The target is a 4Fe-4S Wbl-type domain-containing protein from Intrasporangiaceae.

Target sequence: MGIGIDEFLEKRVRDDERLGREALAKMPTEDSRLLEASDGRVSATGWRILRDAALKREMIFSHDDYLELPADGRPPVVECVTCRELYPCQSLRIAVAVYADHPTYNPAWRPFEPDTRAD

Starting nanobody, numbered sequentially along the chain: QVQLQESGGGLVQAGDSLRLSCAASGRTDDVYVYGWFRQAPGKEREFVAGIFVVFGSTHYADFVKGRFTISRDNVKNTVYLQMNSLKPEDTAVYYCAAAETTTGPRKPEFYDYWGQGTQVTVSS

A model of the two together, with the target as the first chain:
């Protein structure tokens, strides 16, 4: 049917990595970092794109799924290995939401809204 | 087009240390993570440790409990696994792996390149 949230994110990350490498080919890497750290933003710097992509790859890894066996004998559930929330966790959902305008984004991945009524 | 070669395995006694090495060669520019996996007889291959290339951040399986340290020498393009306080339960073939195209790098099916493995045997 549709692809998983992790596969979707990885494909978007690969698209960004290609764009970042193309952008670096037009300017030196050290100059790209200086432009990002200086007073002005340079549109879509290759260095920034590649480091953001690396962050997203690590998010996929850090917030991977695993099968949890509840102690009370209920059926197994798939949880985030780090957050212990139902997979996909809020952190992964937020990371993926930067691509919510992509045609294959699944609206069911939308980040959870904060519960402002909680005690 | 990435070749990985492990070394440093052997027979040791419980409580000993070993350092495994993984020499990476070929077209490594697109590798974003290196990992160590292990496989004990009759068990599936399981994640031990990973090191991400861009930030150098490290990740470990829960059973490591601070006993192992993954590191990487960028100049030699070699990944290490320092294994301290070894237990008989650590007995396994240890594999080096690298990923460049897939997600979920705690799972072996998402790694693109593998070494041939090095045997670690810990006697009680």
């Amino acid at each position: 049917m549709g692809i998983g949230i992790d596969e979707f994110l990885e494909k978007r990350v690969r698209d960004d990595e290609r764009l970042g490498r193309e952008a670096l080919a037009k300017m030196p890497t050290e100059d790209s970092r200086l432009l990002e750290a200086s007073d002005g933003r340079v549109s879509a710097t290759g260095w920034r794109i590649l480091r953001d992509a690396a962050l997203k790859r690590e998010m996929i890894f850090s917030h991977d799924d695993y099968l949890e066996l509840p102690a009370d004998g209920r059926p197994p559930v798939v949880e985030c290995v780090t957050c212990r929330e139902l997979y996909p966790c809020q952190s992964l959902r937020i990371a993926v939401a930067v691509y919510a305008d992509h045609p294959t984004y699944n609206p069911a991945w939308r980040p959870f809204e904060p519960d402002t009524r909680a005690d | 087009q990435v070749q990985l070669q492990e070394s440093g395995g052997g027979l040791v006694q419980a409580g000993d240390s070993l350092r495994l090495s993984c020499a990476a060669s070929g077209r490594t520019d697109d590798v974003y993570v290196y990992g160590w996996f292990r496989q004990a007889p009759g068990k599936e291959r399981e994640f031990v440790a990973g090191i991400f290339v861009v930030f150098g951040s490290t990740h470990y399986a829960d059973f490591v409990k601070g006993r192992f340290t993954i590191s990487r020498d960028n100049v030699k393009n070699t990944v290490y696994l320092q294994m301290n306080s070894l237990k008989p339960e650590d007995t396994a073939v240890y594999y080096c792996a690298a990923a460049e195209t897939t997600t979920g790098p705690r799972k072996p099916e998402f790694y693109d390149y593998w070494g041939q493995g090095t045997q670690v045997t810990v006697s009680s």

All structures and effects described here are computed predictions, not measurements.

The first variant makes three swaps in the starting nanobody, which serves as the template: F52I, S57Y and R106F. Binder Phe52 rests against target Glu58 and Phe61, Ser57 hydrogen-bonds to that glutamate, and Arg106 lies against the same phenylalanine. Predicted affinity falls sharply relative to the template. No reliable pose emerges, so the loss cannot be traced to particular contacts.

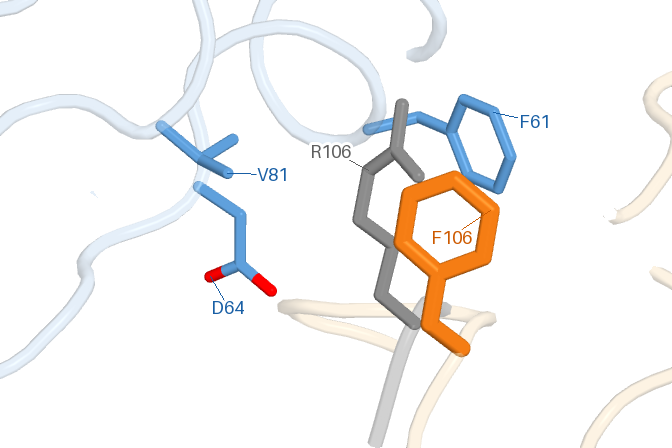
R106F near target Phe61, Asp64 and Val81, with the old side chain gray, the new one orange and target residues blue. Here and below, any dashes link polar atoms that lie close in one sampled model; the discussion ignores those that don't recur across predictions.

R106L and Y111M alter two CDR3 residues beside target Phe61, which Arg106 presses against and Tyr111 only grazes. The pair is expected to make a much looser binder. Its placement is uncertain, but evidently two hydrophobic replacements near an aromatic ring are no guarantee of a fit.

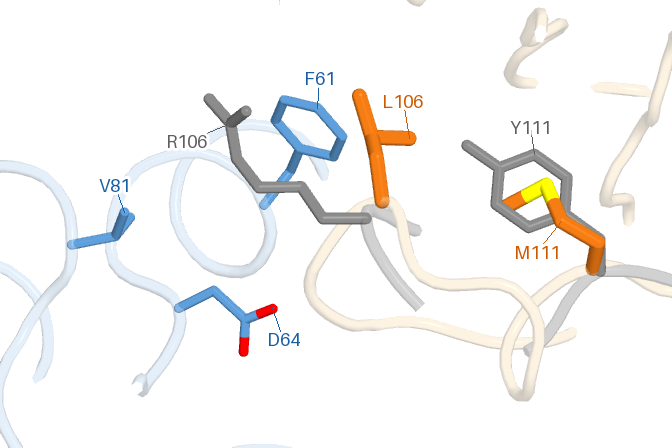
R106L and Y111M laid onto the template's pose, with target Phe61, Asp64 and Val81.

In Y32D with H59W, the outgoing tyrosine leans on target Arg57, while the histidine hydrogen-bonds to target Glu58 and contacts Phe61. Modelling suggests far poorer binding, with no settled pose. Aspartate could in principle pair with the arginine, but any such benefit may be outweighed by lost aromatic packing or the bulk of tryptophan.

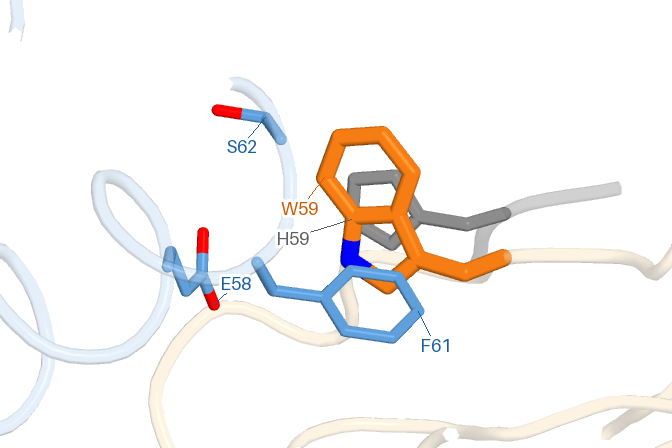
H59W beside target Glu58, Phe61 and Ser62.

Another variant joins F52I to T103Y and R106N. Binder Phe52 and Arg106 both contact target Phe61, and Thr103 sits against target Glu10 and Ile60. Computed affinity drops steeply. The complex is too uncertain to show which swap is responsible.

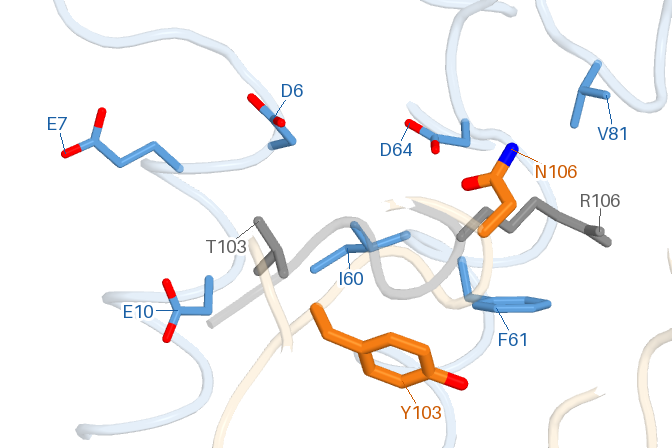
T103Y and R106N laid onto the template's pose, with target Asp6, Glu7, Glu10, Ile60, Phe61, Asp64 and Val81.

F55H, T101N and G104L touch two loops. In CDR2, Phe55 covers target Arg51, Ala54 and Leu55; in CDR3, Thr101 makes a backbone hydrogen bond to target Arg14, and Gly104 skims target Ile60 and Asp64. The predicted result is a far weaker binder, without a dependable pose. Histidine may cover the largely nonpolar patch less well, or leucine may restrict the loop.

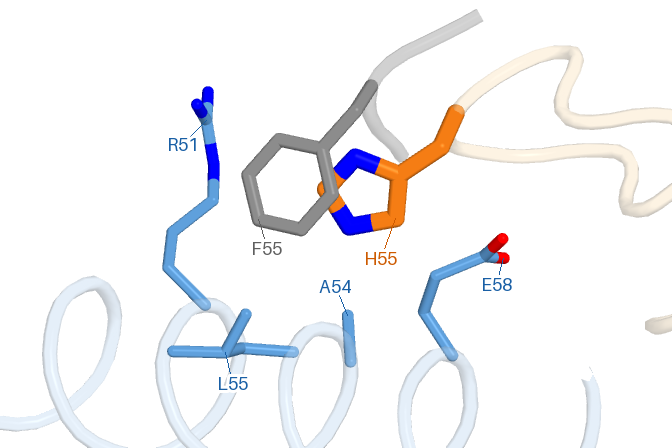
F55H with target Arg51, Ala54, Leu55 and Glu58.

T102I and G104A replace a threonine whose backbone bonds to target Glu10 and the glycine near target Ile60 and Asp64. The prediction points to poorer binding. Binder Ile102 loses the bond and only brushes the target, while Ala104 finds no steady partner. The binder's His59 also loses its bond to target Glu58, and its Lys107 the salt bridge to target Asp64, suggesting that a change in CDR3 can unsettle distant contacts.

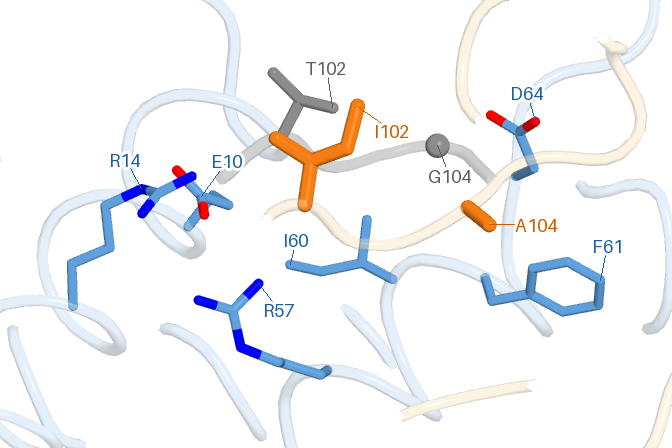
T102I and G104A with target Glu10, Arg14, Arg57, Ile60, Phe61 and Asp64.

The swaps F52L, V54L and T102S involve the phenylalanine on target Glu58 and Phe61, a valine on target Arg51 and Ala54, and the threonine bonded to target Glu10. Predicted affinity rises, and this variant becomes the template. The pose shifts: binder Leu52 keeps its predecessor's partners, and Leu54 lies on target Ala54 and Arg57. Binder Ser102 retains the backbone bond, hydrogen-bonds to target Arg57 and nestles against Ile60, perhaps because a smaller hydroxyl residue can approach more closely.

Elsewhere, binder Val33 gains contact with target Phe61 as binder Phe47 loses it. The binder's Tyr32 bonds to target Glu17, and its Phe55 trades target Arg51 and Leu55 for Glu58. The gain belongs to the three swaps together.

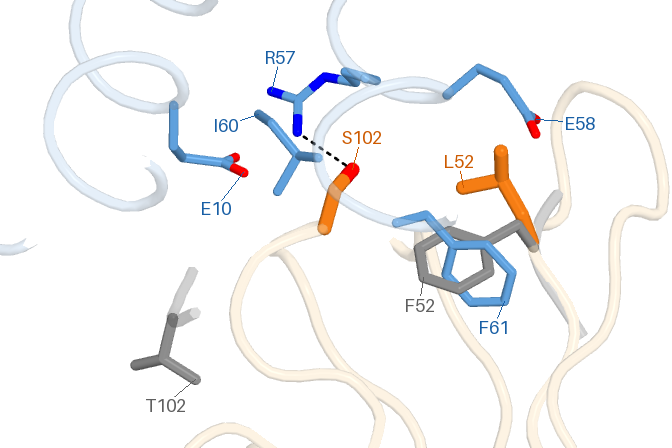
T102S and F52L with target Glu10, Arg57, Glu58, Ile60 and Phe61, the old binder laid onto the new pose.

On this template come L52S, S57T and K107R. Binder Leu52 and Ser57 both contact target Glu58 and Phe61, the serine donating a hydrogen bond to the glutamate, while Lys107 pairs with target Asp65. The combination is predicted to make a tighter binder, and all three swaps are carried forward. Binder Ser52 and Thr57 now both hydrogen-bond to target Glu58 while still touching Phe61, so a better-satisfied carboxylate is a plausible cause. Binder Arg107 makes only faint contact with target Asp65 in this model. The binder's Asp62 gains a bond to target Tyr66, and its Tyr32 loses the one to target Glu17.

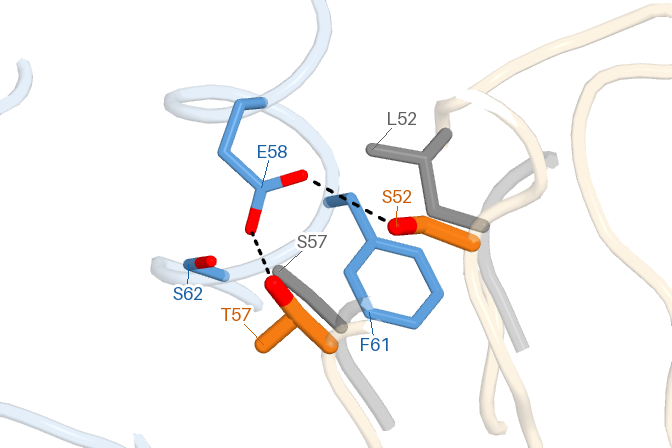
S57T and L52S with target Glu58, Phe61 and Ser62.

T103L and F110Y replace a threonine that touches target Asp6 and hydrogen-bonds to Glu10, and a phenylalanine that just reaches target Glu7. Modelling suggests better binding, and the pair enters the template. Binder Leu103 gives up the hydrogen bonds but spreads across target Asp6, Glu7 and Glu10, whose carbon atoms offer packing surface despite their charges. Since binder Tyr110 has no steady contact, the leucine is the likelier contributor, though neither swap is tested alone.

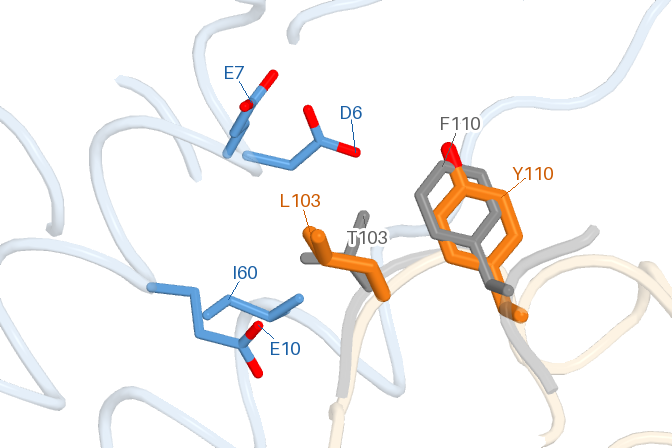
T103L and F110Y with target Asp6, Glu7, Glu10 and Ile60.

With T58F and T101R, one threonine lightly touches target Phe61 and the other hydrogen-bonds to target Glu10. Expected affinity falls far below the template's. Binder Phe58 remains peripheral, and Arg101 forms a salt bridge with target Glu7. Its neighbor Ser102, however, loses the backbone bond to target Glu10 and the contact with Ile60, while regaining packing against Arg57. The new charge pair may come at the cost of the loop's seating.

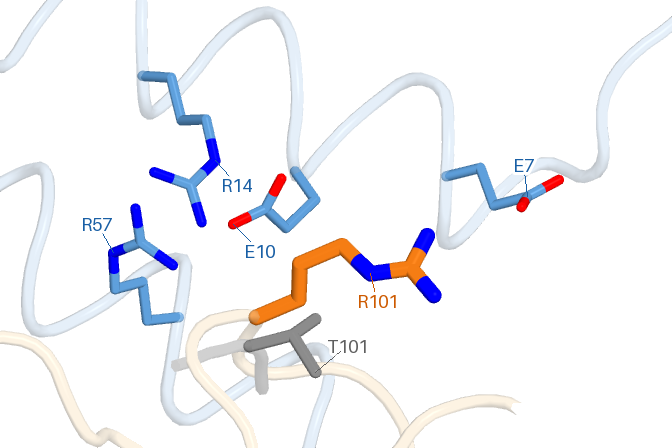
T101R with target Glu7, Glu10, Arg14 and Arg57.

V33A and S102K change the valine on target Phe61 and the serine that links target Glu10, Arg57 and Ile60. They are predicted to loosen binding greatly. Binder Ala33 still reaches the ring, but Lys102 hardly engages the target, and binder Leu54, Phe55 and Thr57 each lose a contact. A long cation probably fits poorly beside the target's arginine.

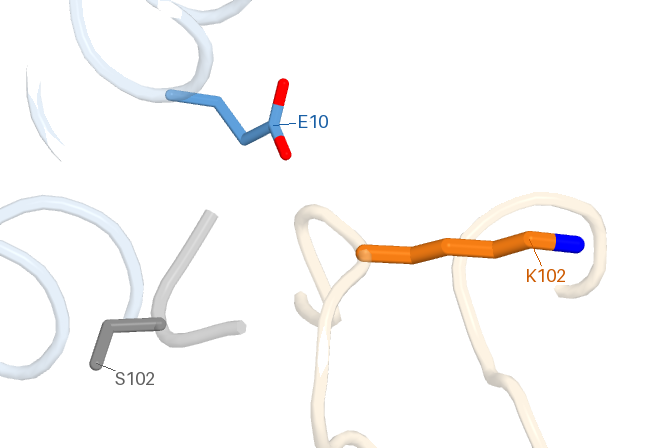
S102K near target Glu10, the old binder laid onto the new pose.

G50W, H59L and G104N replace two glycines, which graze target Phe61 and Asp64 respectively, and a histidine that now bonds to the backbone of target Phe61 and contacts Ser62. Calculation suggests poorer binding. Binder Trp50 lies on target Phe61, Leu59 turns to target Val81, and Asn104 merely skirts the nearby aspartates. Some contacts appear elsewhere, but binder Leu54, Thr57 and Pro105 each lose one. The added packing apparently fails to repay these losses and the histidine's hydrogen bond.

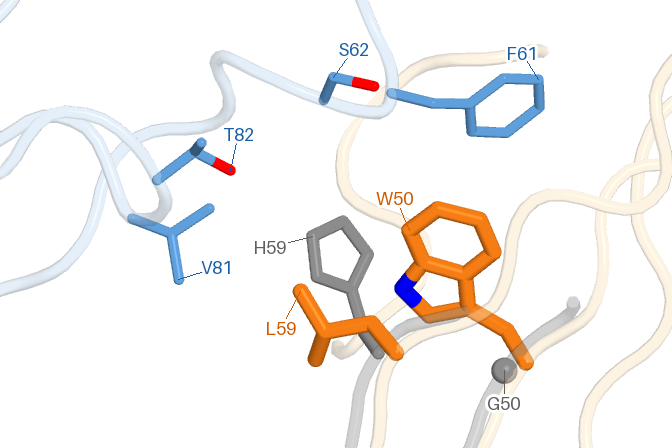
H59L and G50W with target Phe61, Ser62, Val81 and Thr82.

Y32N, L54I and S102D change three binder residues that all contact target Arg57. Predicted affinity declines. Binder Asp102 makes a salt bridge with that arginine but also sits close to the like charge of target Glu10. Binder Asn32 scarcely reaches the arginine, Ile54 keeps only target Ala54, and the binder's Glu100 loses its backbone bond to target Arg14. Repulsion and lost packing may together outweigh the bridge.

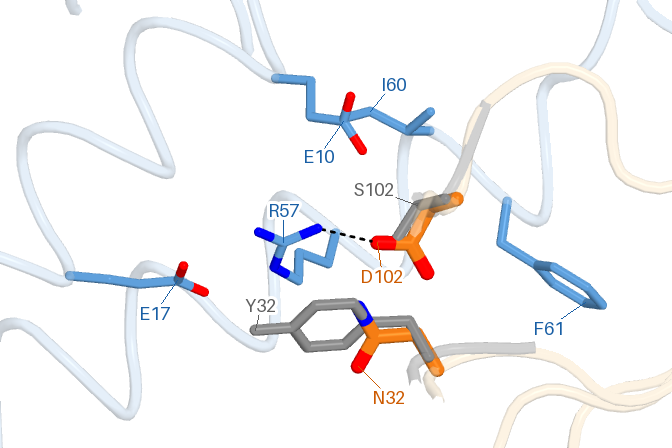
S102D and Y32N with target Glu10, Glu17, Arg57, Ile60 and Phe61.

S102E, L103V and R106V replace the serine between target Glu10 and Arg57, the leucine on the neighboring acids, and an arginine that in this template pairs with target Asp64, bonds to the Asp65 backbone and rests on Tyr66. This is expected to be a much looser binder, and no credible pose is found. Plausibly the glutamate repels target Glu10, while the valines supply neither the leucine's reach nor the arginine's charge.

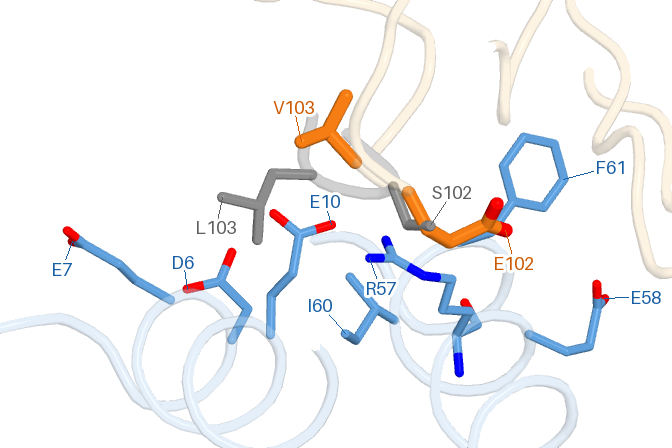
S102E and L103V laid onto the template's pose, with target Asp6, Glu7, Glu10, Arg57, Glu58, Ile60 and Phe61.

In Y32V, G50N and G104Y, the tyrosine starts against target Arg57, and the glycines at the edges of target Phe61 and Asp64. Modelling indicates weaker binding. Binder Val32 keeps the arginine contact, Asn50 meets target Phe61, and Tyr104 bonds to target Asp6 and touches Asp65. Yet binder His59 loses its bond to the target's Phe61 backbone and its contact with Ser62, and binder Leu54 leaves target Arg57. Filling the spaces beside the glycines seems to displace established contacts.

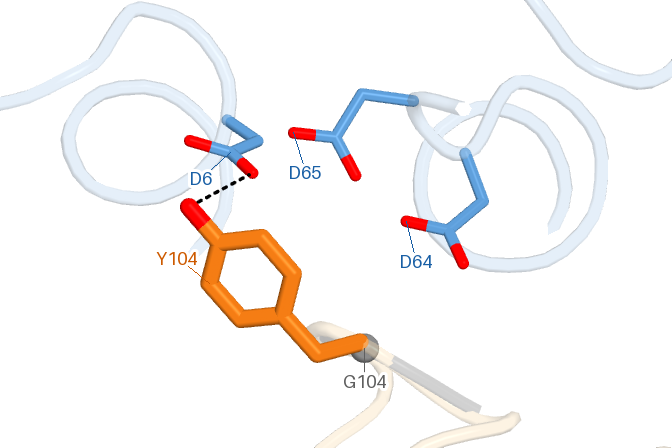
G104Y with target Asp6, Asp64 and Asp65.

F55L, E100K and S102F replace the phenylalanine on target Ala54 and Glu58, the glutamate whose backbone bonds to target Arg14, and the serine bonded to target Glu10 and Arg57. Computed affinity falls steeply. Binder Leu55 gains a backbone bond to target Glu58 but leaves Ala54, and Lys100 barely meets target Arg14, possibly through charge repulsion. Binder Phe102 lies against target Arg57, Ile60 and Phe61, but cannot supply the serine's side-chain hydrogen bond.

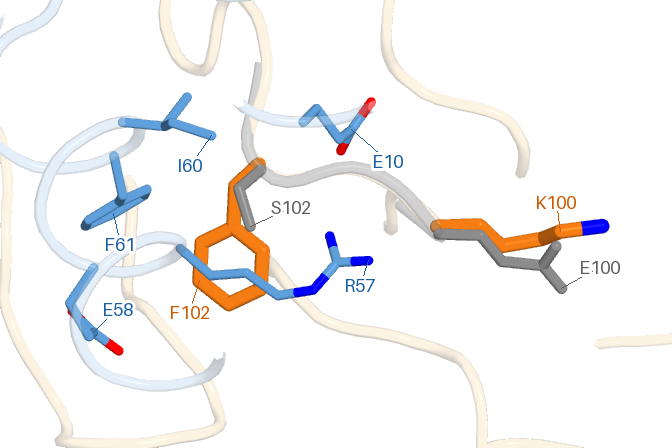
S102F and E100K with target Glu10, Arg57, Glu58, Ile60 and Phe61.

S102D, P105N and R107K change that same serine, a proline on target Phe61 and Asp64, and an arginine that in this template bridges target Asp64 and Asp65. Together they are predicted to make a far looser binder. Binder Asp102 again pairs with target Arg57 while crowding Glu10, Asn105 adds hydrogen bonds to target Phe61 and Asp64, and Lys107 holds only target Asp65. The extra bonds may not offset the repulsion, the lost salt bridge and the loss of proline's rigidity.

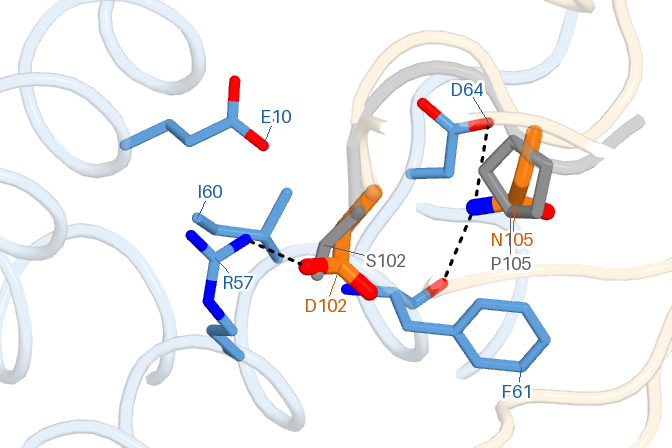
S102D and P105N with target Glu10, Arg57, Ile60, Phe61 and Asp64.

The best design overall carries F52S, V54L, S57T, T102S, T103L, K107R and F110Y. It is predicted to bind far better than the starting nanobody, with a confidently modelled interface.

Final sequence: QVQLQESGGGLVQAGDSLRLSCAASGRTDDVYVYGWFRQAPGKEREFVAGISVLFGTTHYADFVKGRFTISRDNVKNTVYLQMNSLKPEDTAVYYCAAAETSLGPRRPEYYDYWGQGTQVTVSS

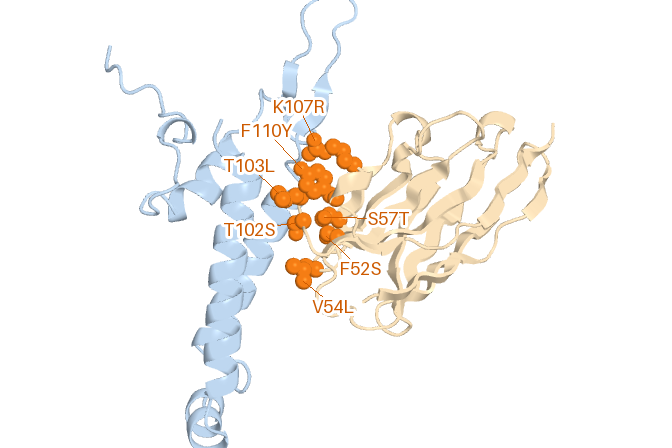
The final complex, with the target pale blue, the binder pale orange and side chains that differ from the start as orange spheres.

The predictions favor a binder that surrounds target Phe61 with modest side chains, here Val33, Ser52, Thr57, His59 and Pro105. Target Glu58 is well served by the small hydroxyl residues at binder positions 52 and 57, and target Ala54 and Arg57 by packing from binder Leu54, helped by Phe55 and Tyr32 respectively. In CDR3, the favored arrangement has the Glu100 backbone bonded to target Arg14, Thr101 bonded to target Glu10, and a small, neutral Ser102 between target Glu10 and Arg57. Leucine suits binder position 103, across target Asp6, Glu7 and Glu10, and arginines suit positions 106 and 107, facing target Asp64 and Asp65.

The predictions disfavor variants that put charge or bulk at binder position 102, replace Gly50 or Gly104, or give up His59 or Arg106, although every such swap comes with others and none is judged alone. Above all, they favor keeping both CDR2 and CDR3 seated over adding a salt bridge or hydrogen bond that disturbs its neighbors.